Researcher: What is the target?

Modeller: A nucleotidyltransferase, or possibly one domain of it. The site combines helical, strand and loop residues, with hydrophobic patches beside acidic ones.

Researcher: The target sequence is: MISFLKQFKKNLQKKYKIQKAILFGSRARGDWLLTSDIDIILVSDDFASIPFRRRMADVLQYWNEDIDIEILCYTPAEFKRKKKEIGVVRQAVKEGVVI

The starting design, a 78-residue minibinder, is: QENYTPEERAVYDRGAALFRAIVARRASLPARSIGRLLNDAALELAARVPPGMSDRDSEIMTFAERDVRHEIHRAAAQ

Predicted complex (target, then binder):
Amino acid sequence: MISFLKQFKKNLQKKYKIQKAILFGSRARGDWLLTSDIDIILVSDDFASIPFRRRMADVLQYWNEDIDIEILCYTPAEFKRKKKEIGVVRQAVKEGVVI
Amino acid sequence: QENYTPEERAVYDRGAALFRAIVARRASLPARSIGRLLNDAALELAARVPPGMSDRDSEIMTFAERDVRHEIHRAAAQ
Repeated sequence: MISFLKQFKKNLQKKYKIQKAILFGSRARGDWLLTSDIDIILVSDDFASIPFRRRMADVLQYWNEDIDIEILCYTPAEFKRKKKEIGVVRQAVKEGVVI
Repeated sequence: QENYTPEERAVYDRGAALFRAIVARRASLPARSIGRLLNDAALELAARVPPGMSDRDSEIMTFAERDVRHEIHRAAAQ
């Protein structure tokens, strides 16, 4: 599973300067099932010109697996702000694995 | 979880309802896997979101979609 995520990040870096990638959720905690979705945060300045919903759709085009993947795309400024707020990003920073 | 205002809760509920409707329609068609079905449903939802939607509302819809995906995965695991 980690090798698929590293390849995904590598392919994305052909178009986006990915400054941070964090795997989180059940797969980062080690309590996942084969049917579990993958939860990832991506951080890049290149997202600044792209509306939030479109970032995920654009990035998902690089995912070639039949595994459900949830992708949250933030700029570094957004990520810095979000990790201070109670919510998904703060939890992901606590439990996540940097890829 | 979030402490949503009534307006934000309405965005959340709409996002969840839209995603469920897309999933239900796509589930009536041949699909290679549940993962592919859900990813395709997410792409369709993204295409339906108005270009002028705020990043906050867009994020709330994304979280609503994520919660529905988790619900679907949990149901499939029983």

Modeller: All structures and binding effects here are predictions, not measurements. The binder meets the target mainly through its second and third helices.

Researcher: Are A42L, F63E and R66L together expected to enhance or reduce affinity?

Modeller: Expected to reduce it greatly, leaving no reliable pose. Binder A42, in helix 2, only grazes the target. In helix 3, F63 rests on target L72 and V88, and R66 pairs with target D39. Putting charge on a hydrophobic patch and removing a salt bridge could both hurt.

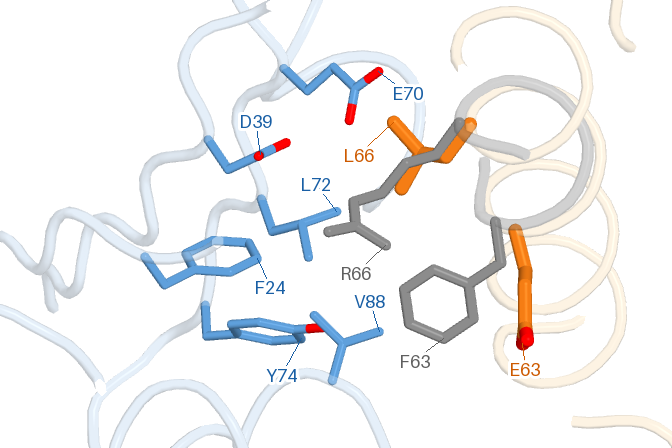
R66L and F63E near target D39, L72 and V88, with old side chains gray, new ones orange and target residues blue. Each close-up shows one of several predicted models, with close polar atoms joined by dashes; some don't hold up in repeat predictions, and the text doesn't count them.

Researcher: Which way does predicted binding move with L43S, L45E and E59Q?

Modeller: Downward. In helix 2, serine gives up most of L43's packing on target A57 and L60, though E45 turns packing on target R53 into a salt bridge. In helix 3, Q59 hydrogen-bonds to target K82 but loses glutamate's salt bridge there and its bond to target Y74. The losses apparently outweigh the gain.

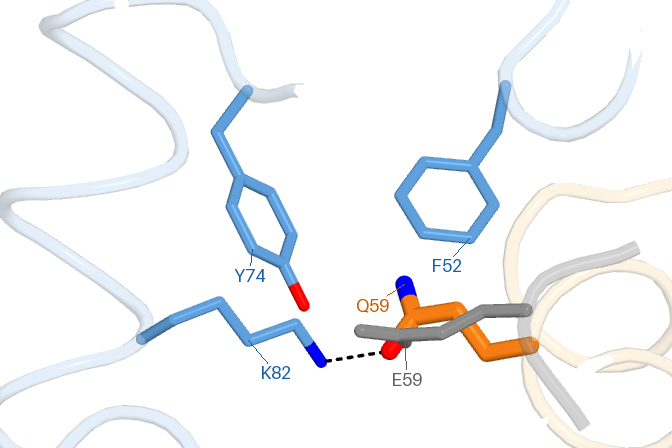
E59Q beside target F52, Y74 and K82.

Researcher: Does G35R loosen the modelled hold?

Modeller: Yes, severely, and no dependable pose emerges. This helix 2 glycine lies just against target D66, I67 and D68. Arginine might seem suited to those acids, but there is probably no room for it.

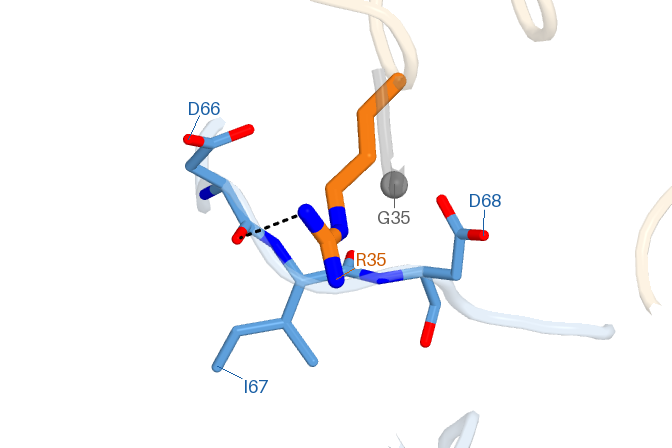
G35R beside target D66, I67 and D68.

Researcher: What happens with A42G, S58F and E59D?

Modeller: Predicted binding gets much weaker, with no convincing placement. Glycine may destabilize helix 2. Binder S58, in helix 3, nestles against target F52 and R53, where phenylalanine could clash, and aspartate may fall short of E59's partners. These effects can't be separated.

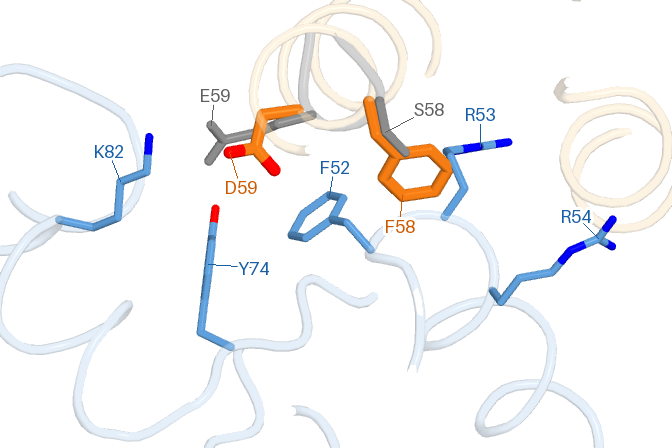
S58F and E59D, laid onto the earlier pose, near target F52, R53, Y74 and K82.

Researcher: Does computed binding rise after E2V, G35S and E59A?

Modeller: No, it falls steeply, and the pose is unresolved. Binder E2, in the opening loop, only brushes target G87. Serine adds bulk at the close-set position 35, while alanine cannot make E59's polar bonds. Any of them could contribute.

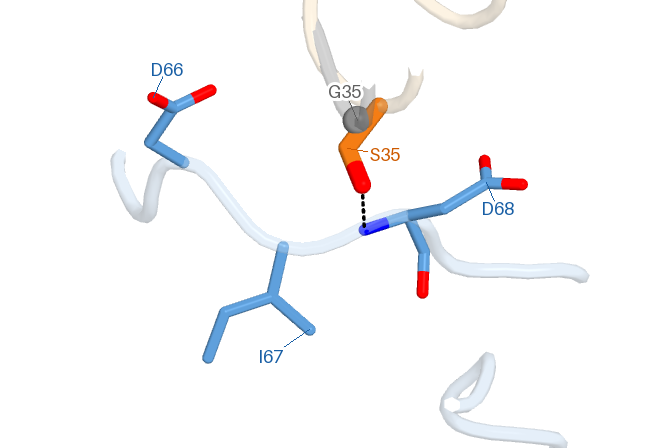
G35S beside target D66, I67 and D68.

Researcher: Is S58A expected to enhance or reduce affinity?

Modeller: Expected to enhance it, so this variant becomes the baseline. Alanine loses serine's hydrogen bond to the backbone of target R53 but still packs on F52 and R53, and binder R66 gains contact with target F24. A small, nonpolar, helix-favoring residue seems to suit this spot.

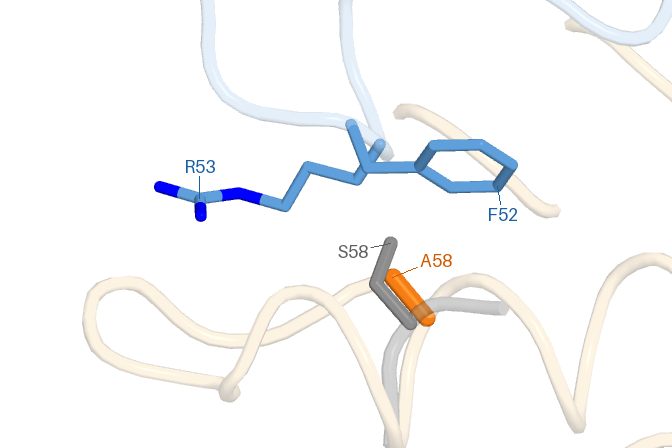
S58A against target F52 and R53.

Researcher: Which way does predicted binding go with G35A, N39Q and A46L?

Modeller: Upward, and all these helix 2 swaps join the baseline. L46 packs on target R53, which alanine only grazed, and its backbone hydrogen-bonds there. Q39 keeps the bond to target I69's backbone but drops asparagine's contacts with I67 and L60. A35 lightly touches target D68. The added packing may help, but no swap is isolated.

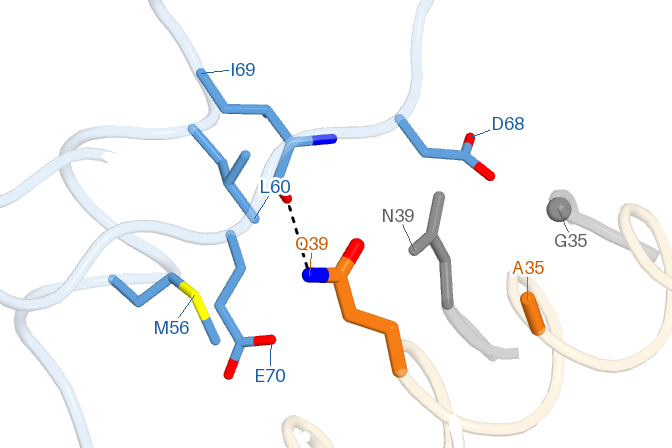
N39Q and G35A, with the old binder laid onto the new pose, near target L60, D68 and I69.

Researcher: Does F63H reduce the modelled hold?

Modeller: Yes, it does. Histidine sits on target L72 and V88 just as phenylalanine does, so the contacts alone don't explain it. Its smaller, more polar ring presumably suits that hydrophobic patch less well.

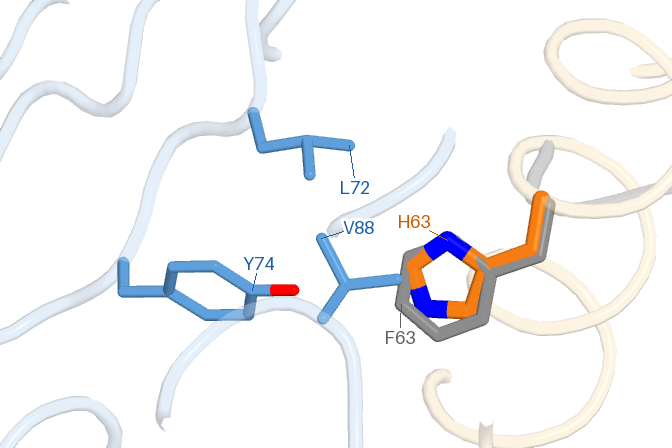
F63H against target L72, Y74 and V88.

Researcher: What happens if we go with R56L?

Modeller: Predicted binding gets much weaker. Binder R56, in helix 3, lies near the like charge of target K82, so removing it looks attractive. Yet leucine scarcely reaches K82, and binder E2 loses a hydrogen bond to target V88's backbone. The contacts don't account for so large a drop.

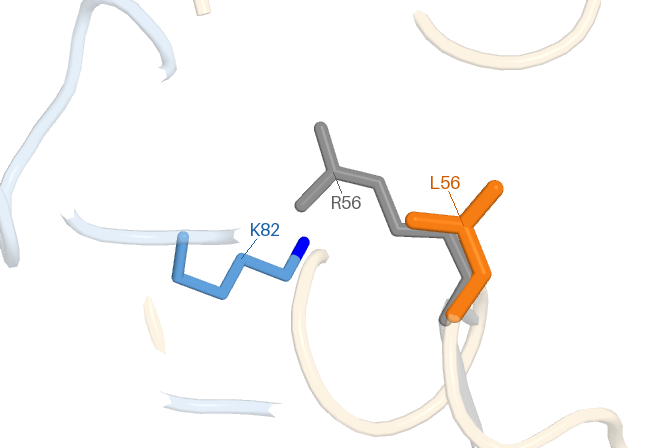
R56L near target K82.

Researcher: Does computed binding rise after L46F, F63V and H70I?

Modeller: No, it falls sharply. F46 still packs on target R53 but loses the backbone hydrogen bond. V63 leaves target L72 and hardly reaches V88. In helix 3, H70's light contact with target D39 disappears with isoleucine. Uncovering the hydrophobic patch is a plausible contributor.

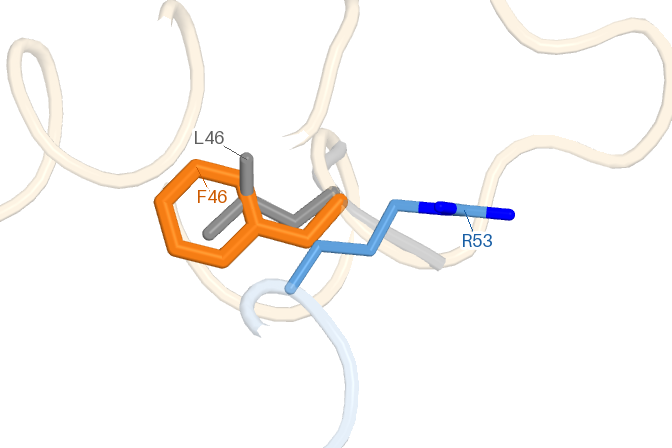
L46F against target R53.

Researcher: Are L43A, F63V and A77E expected to enhance or reduce affinity?

Modeller: Expected to reduce it greatly. Near the binder's C-terminus, E77 improves on alanine's faint contact, packing on target L33 and hydrogen-bonding to T35 and S36. But A43 abandons target M56 and A57, and V63 again leaves L72. New bonds at the edge apparently can't replace that hydrophobic packing.

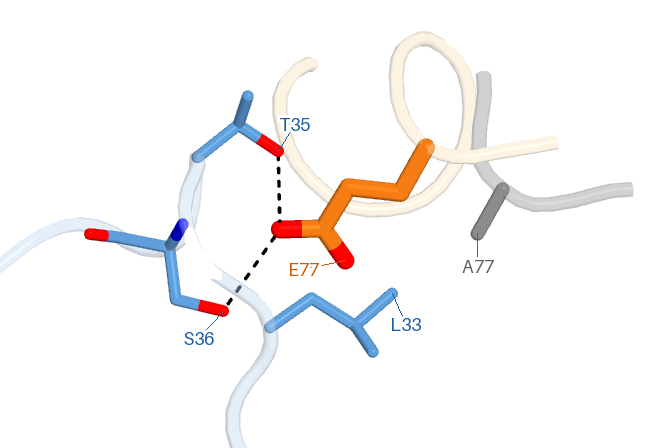
A77E beside target L33, T35 and S36.

Researcher: Which way does predicted binding move with Q1E, L43K and D55E?

Modeller: Steeply downward. The binder's first residue keeps its backbone bond to target G87. In helix 3, E55 gains a salt bridge with target R53 and shifts its packing from F52 to P51. K43 loses target M56 and A57 and only skims L60. That lost packing may matter, as in the other variants replacing L43.

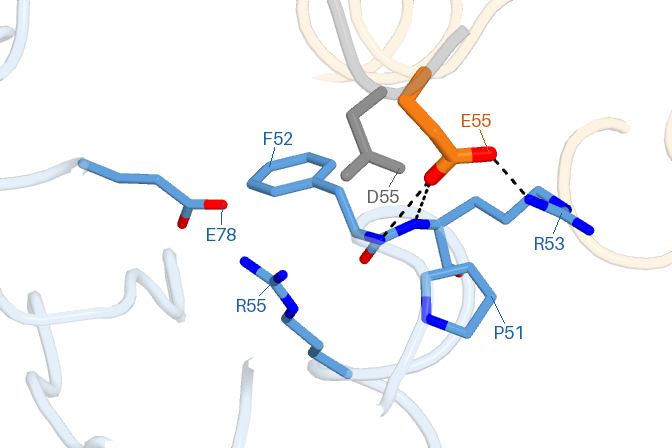
D55E among target P51, F52, R53 and E78.

Researcher: Do Q39R, A47L and E59N loosen the modelled hold?

Modeller: Yes, drastically, leaving no trustworthy pose. Arginine may be too long to copy Q39's bond to target I69's backbone. Leucine enlarges a helix 2 position that just meets target R54, and asparagine removes the charge pairing with target K82. The cause can't be singled out.

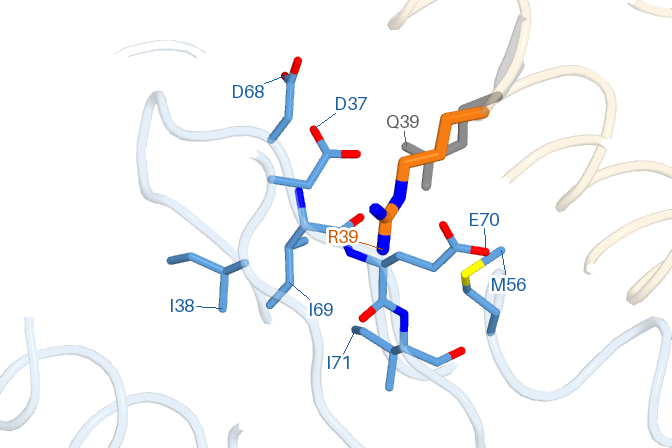
Q39R, laid onto the earlier pose, near target D68, I69 and E70.

Researcher: What happens with D55P, A58I and A77R?

Modeller: Predicted binding gets far weaker, and the binder finds no settled position. Proline cannot make D55's side-chain bond to target F52's backbone, isoleucine may crowd target R53, and arginine adds bulk near target L33. Position 58 may need to stay small, though this variant doesn't prove it.

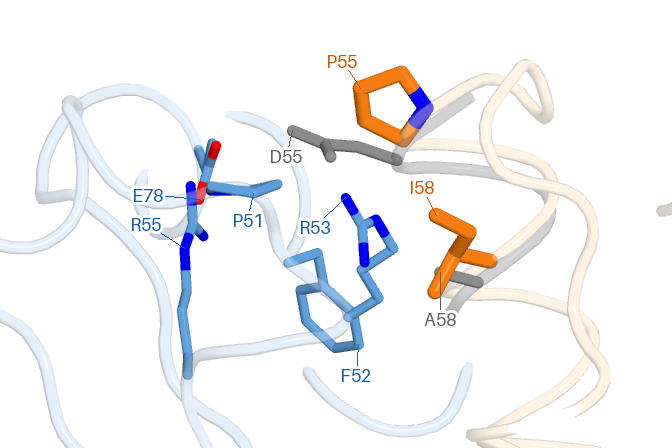
D55P and A58I, laid onto the earlier pose, near target P51, F52 and R53.

Researcher: Does computed binding rise after Q1M, R26L and V49L?

Modeller: Yes, it rises, and this becomes the baseline. L49, in the loop after helix 2, packs on target R53, which valine barely reached. M1 loses the backbone bond to target G87, and position 26, in helix 1, has no lasting target contact either way. Binder A35 now packs on target I67 and D68, and S33 replaces R32 as target D66's partner. Closer packing may explain the gain, but the credit is shared.

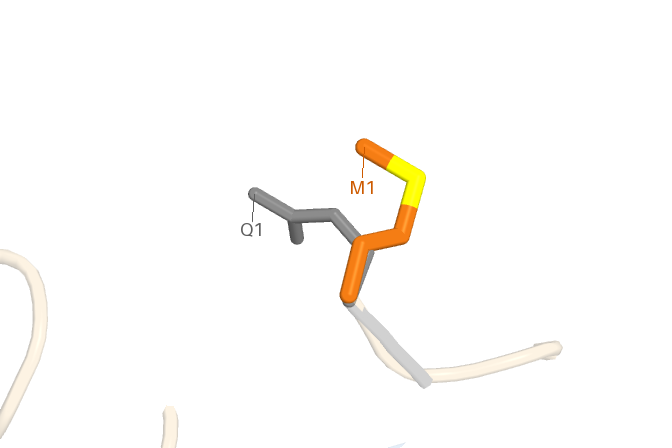
Q1M, with no target residue close enough to be drawn.

Researcher: Is N3I expected to enhance or reduce affinity?

Modeller: Expected to reduce it. In the opening loop, isoleucine packs on target I86, which asparagine only brushed. However, binder A35 loses its packing, and target D66 returns from binder S33 to R32. The local gain may come at the cost of fit elsewhere.

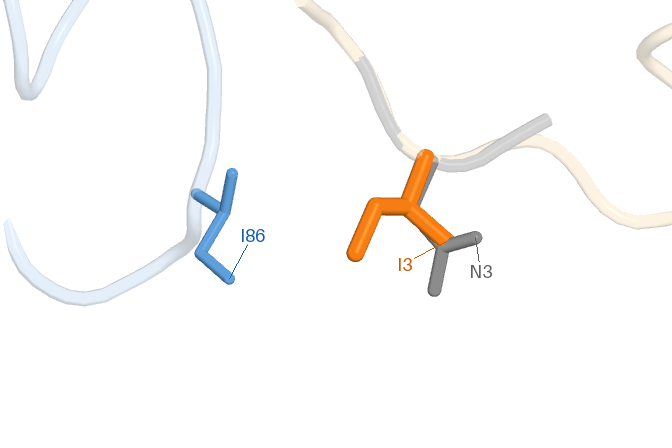
N3I beside target I86.

Researcher: Which design is best overall?

Modeller: The one carrying Q1M, R26L, G35A, N39Q, A46L, V49L and S58A. It is predicted to bind far better than the start, with a confidently modelled interface.

Its sequence is: MENYTPEERAVYDRGAALFRAIVARLASLPARSIARLLQDAALELLARLPPGMSDRDAEIMTFAERDVRHEIHRAAAQ

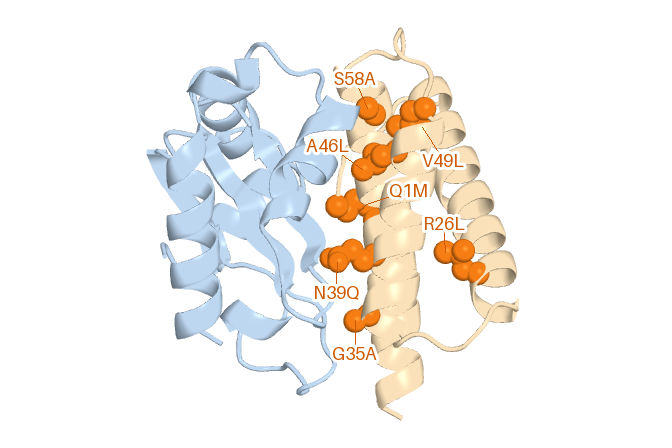
The final complex, with the target pale blue, the binder pale orange and side chains that differ from the start as orange spheres.

Researcher: So what does this target want from a binder?

Modeller: The predictions favor hydrophobic packing bordered by matched polar groups. That means binder F63 on target L72 and V88, L43 on target A57 and L60, and leucines at 46 and 49 against target M56 and R53. Binder positions 35 and 58 do best small, as alanine.

Around these, the favored design keeps binder E59 for target Y74 and K82, and D55 for target F52's backbone. Binder R66, R69, H70 and H73 meet the target's acidic D37, D39, D68 and E70. Much of this evidence comes from combined swaps, so individual roles are inferred.

The predictions argue against bulk at 35 or 58, smaller or polar residues at 43 or 63, and replacing E59. They also disfavor leucine at 56 and isoleucine at 3, so removing a like charge or adding a contact is not enough by itself.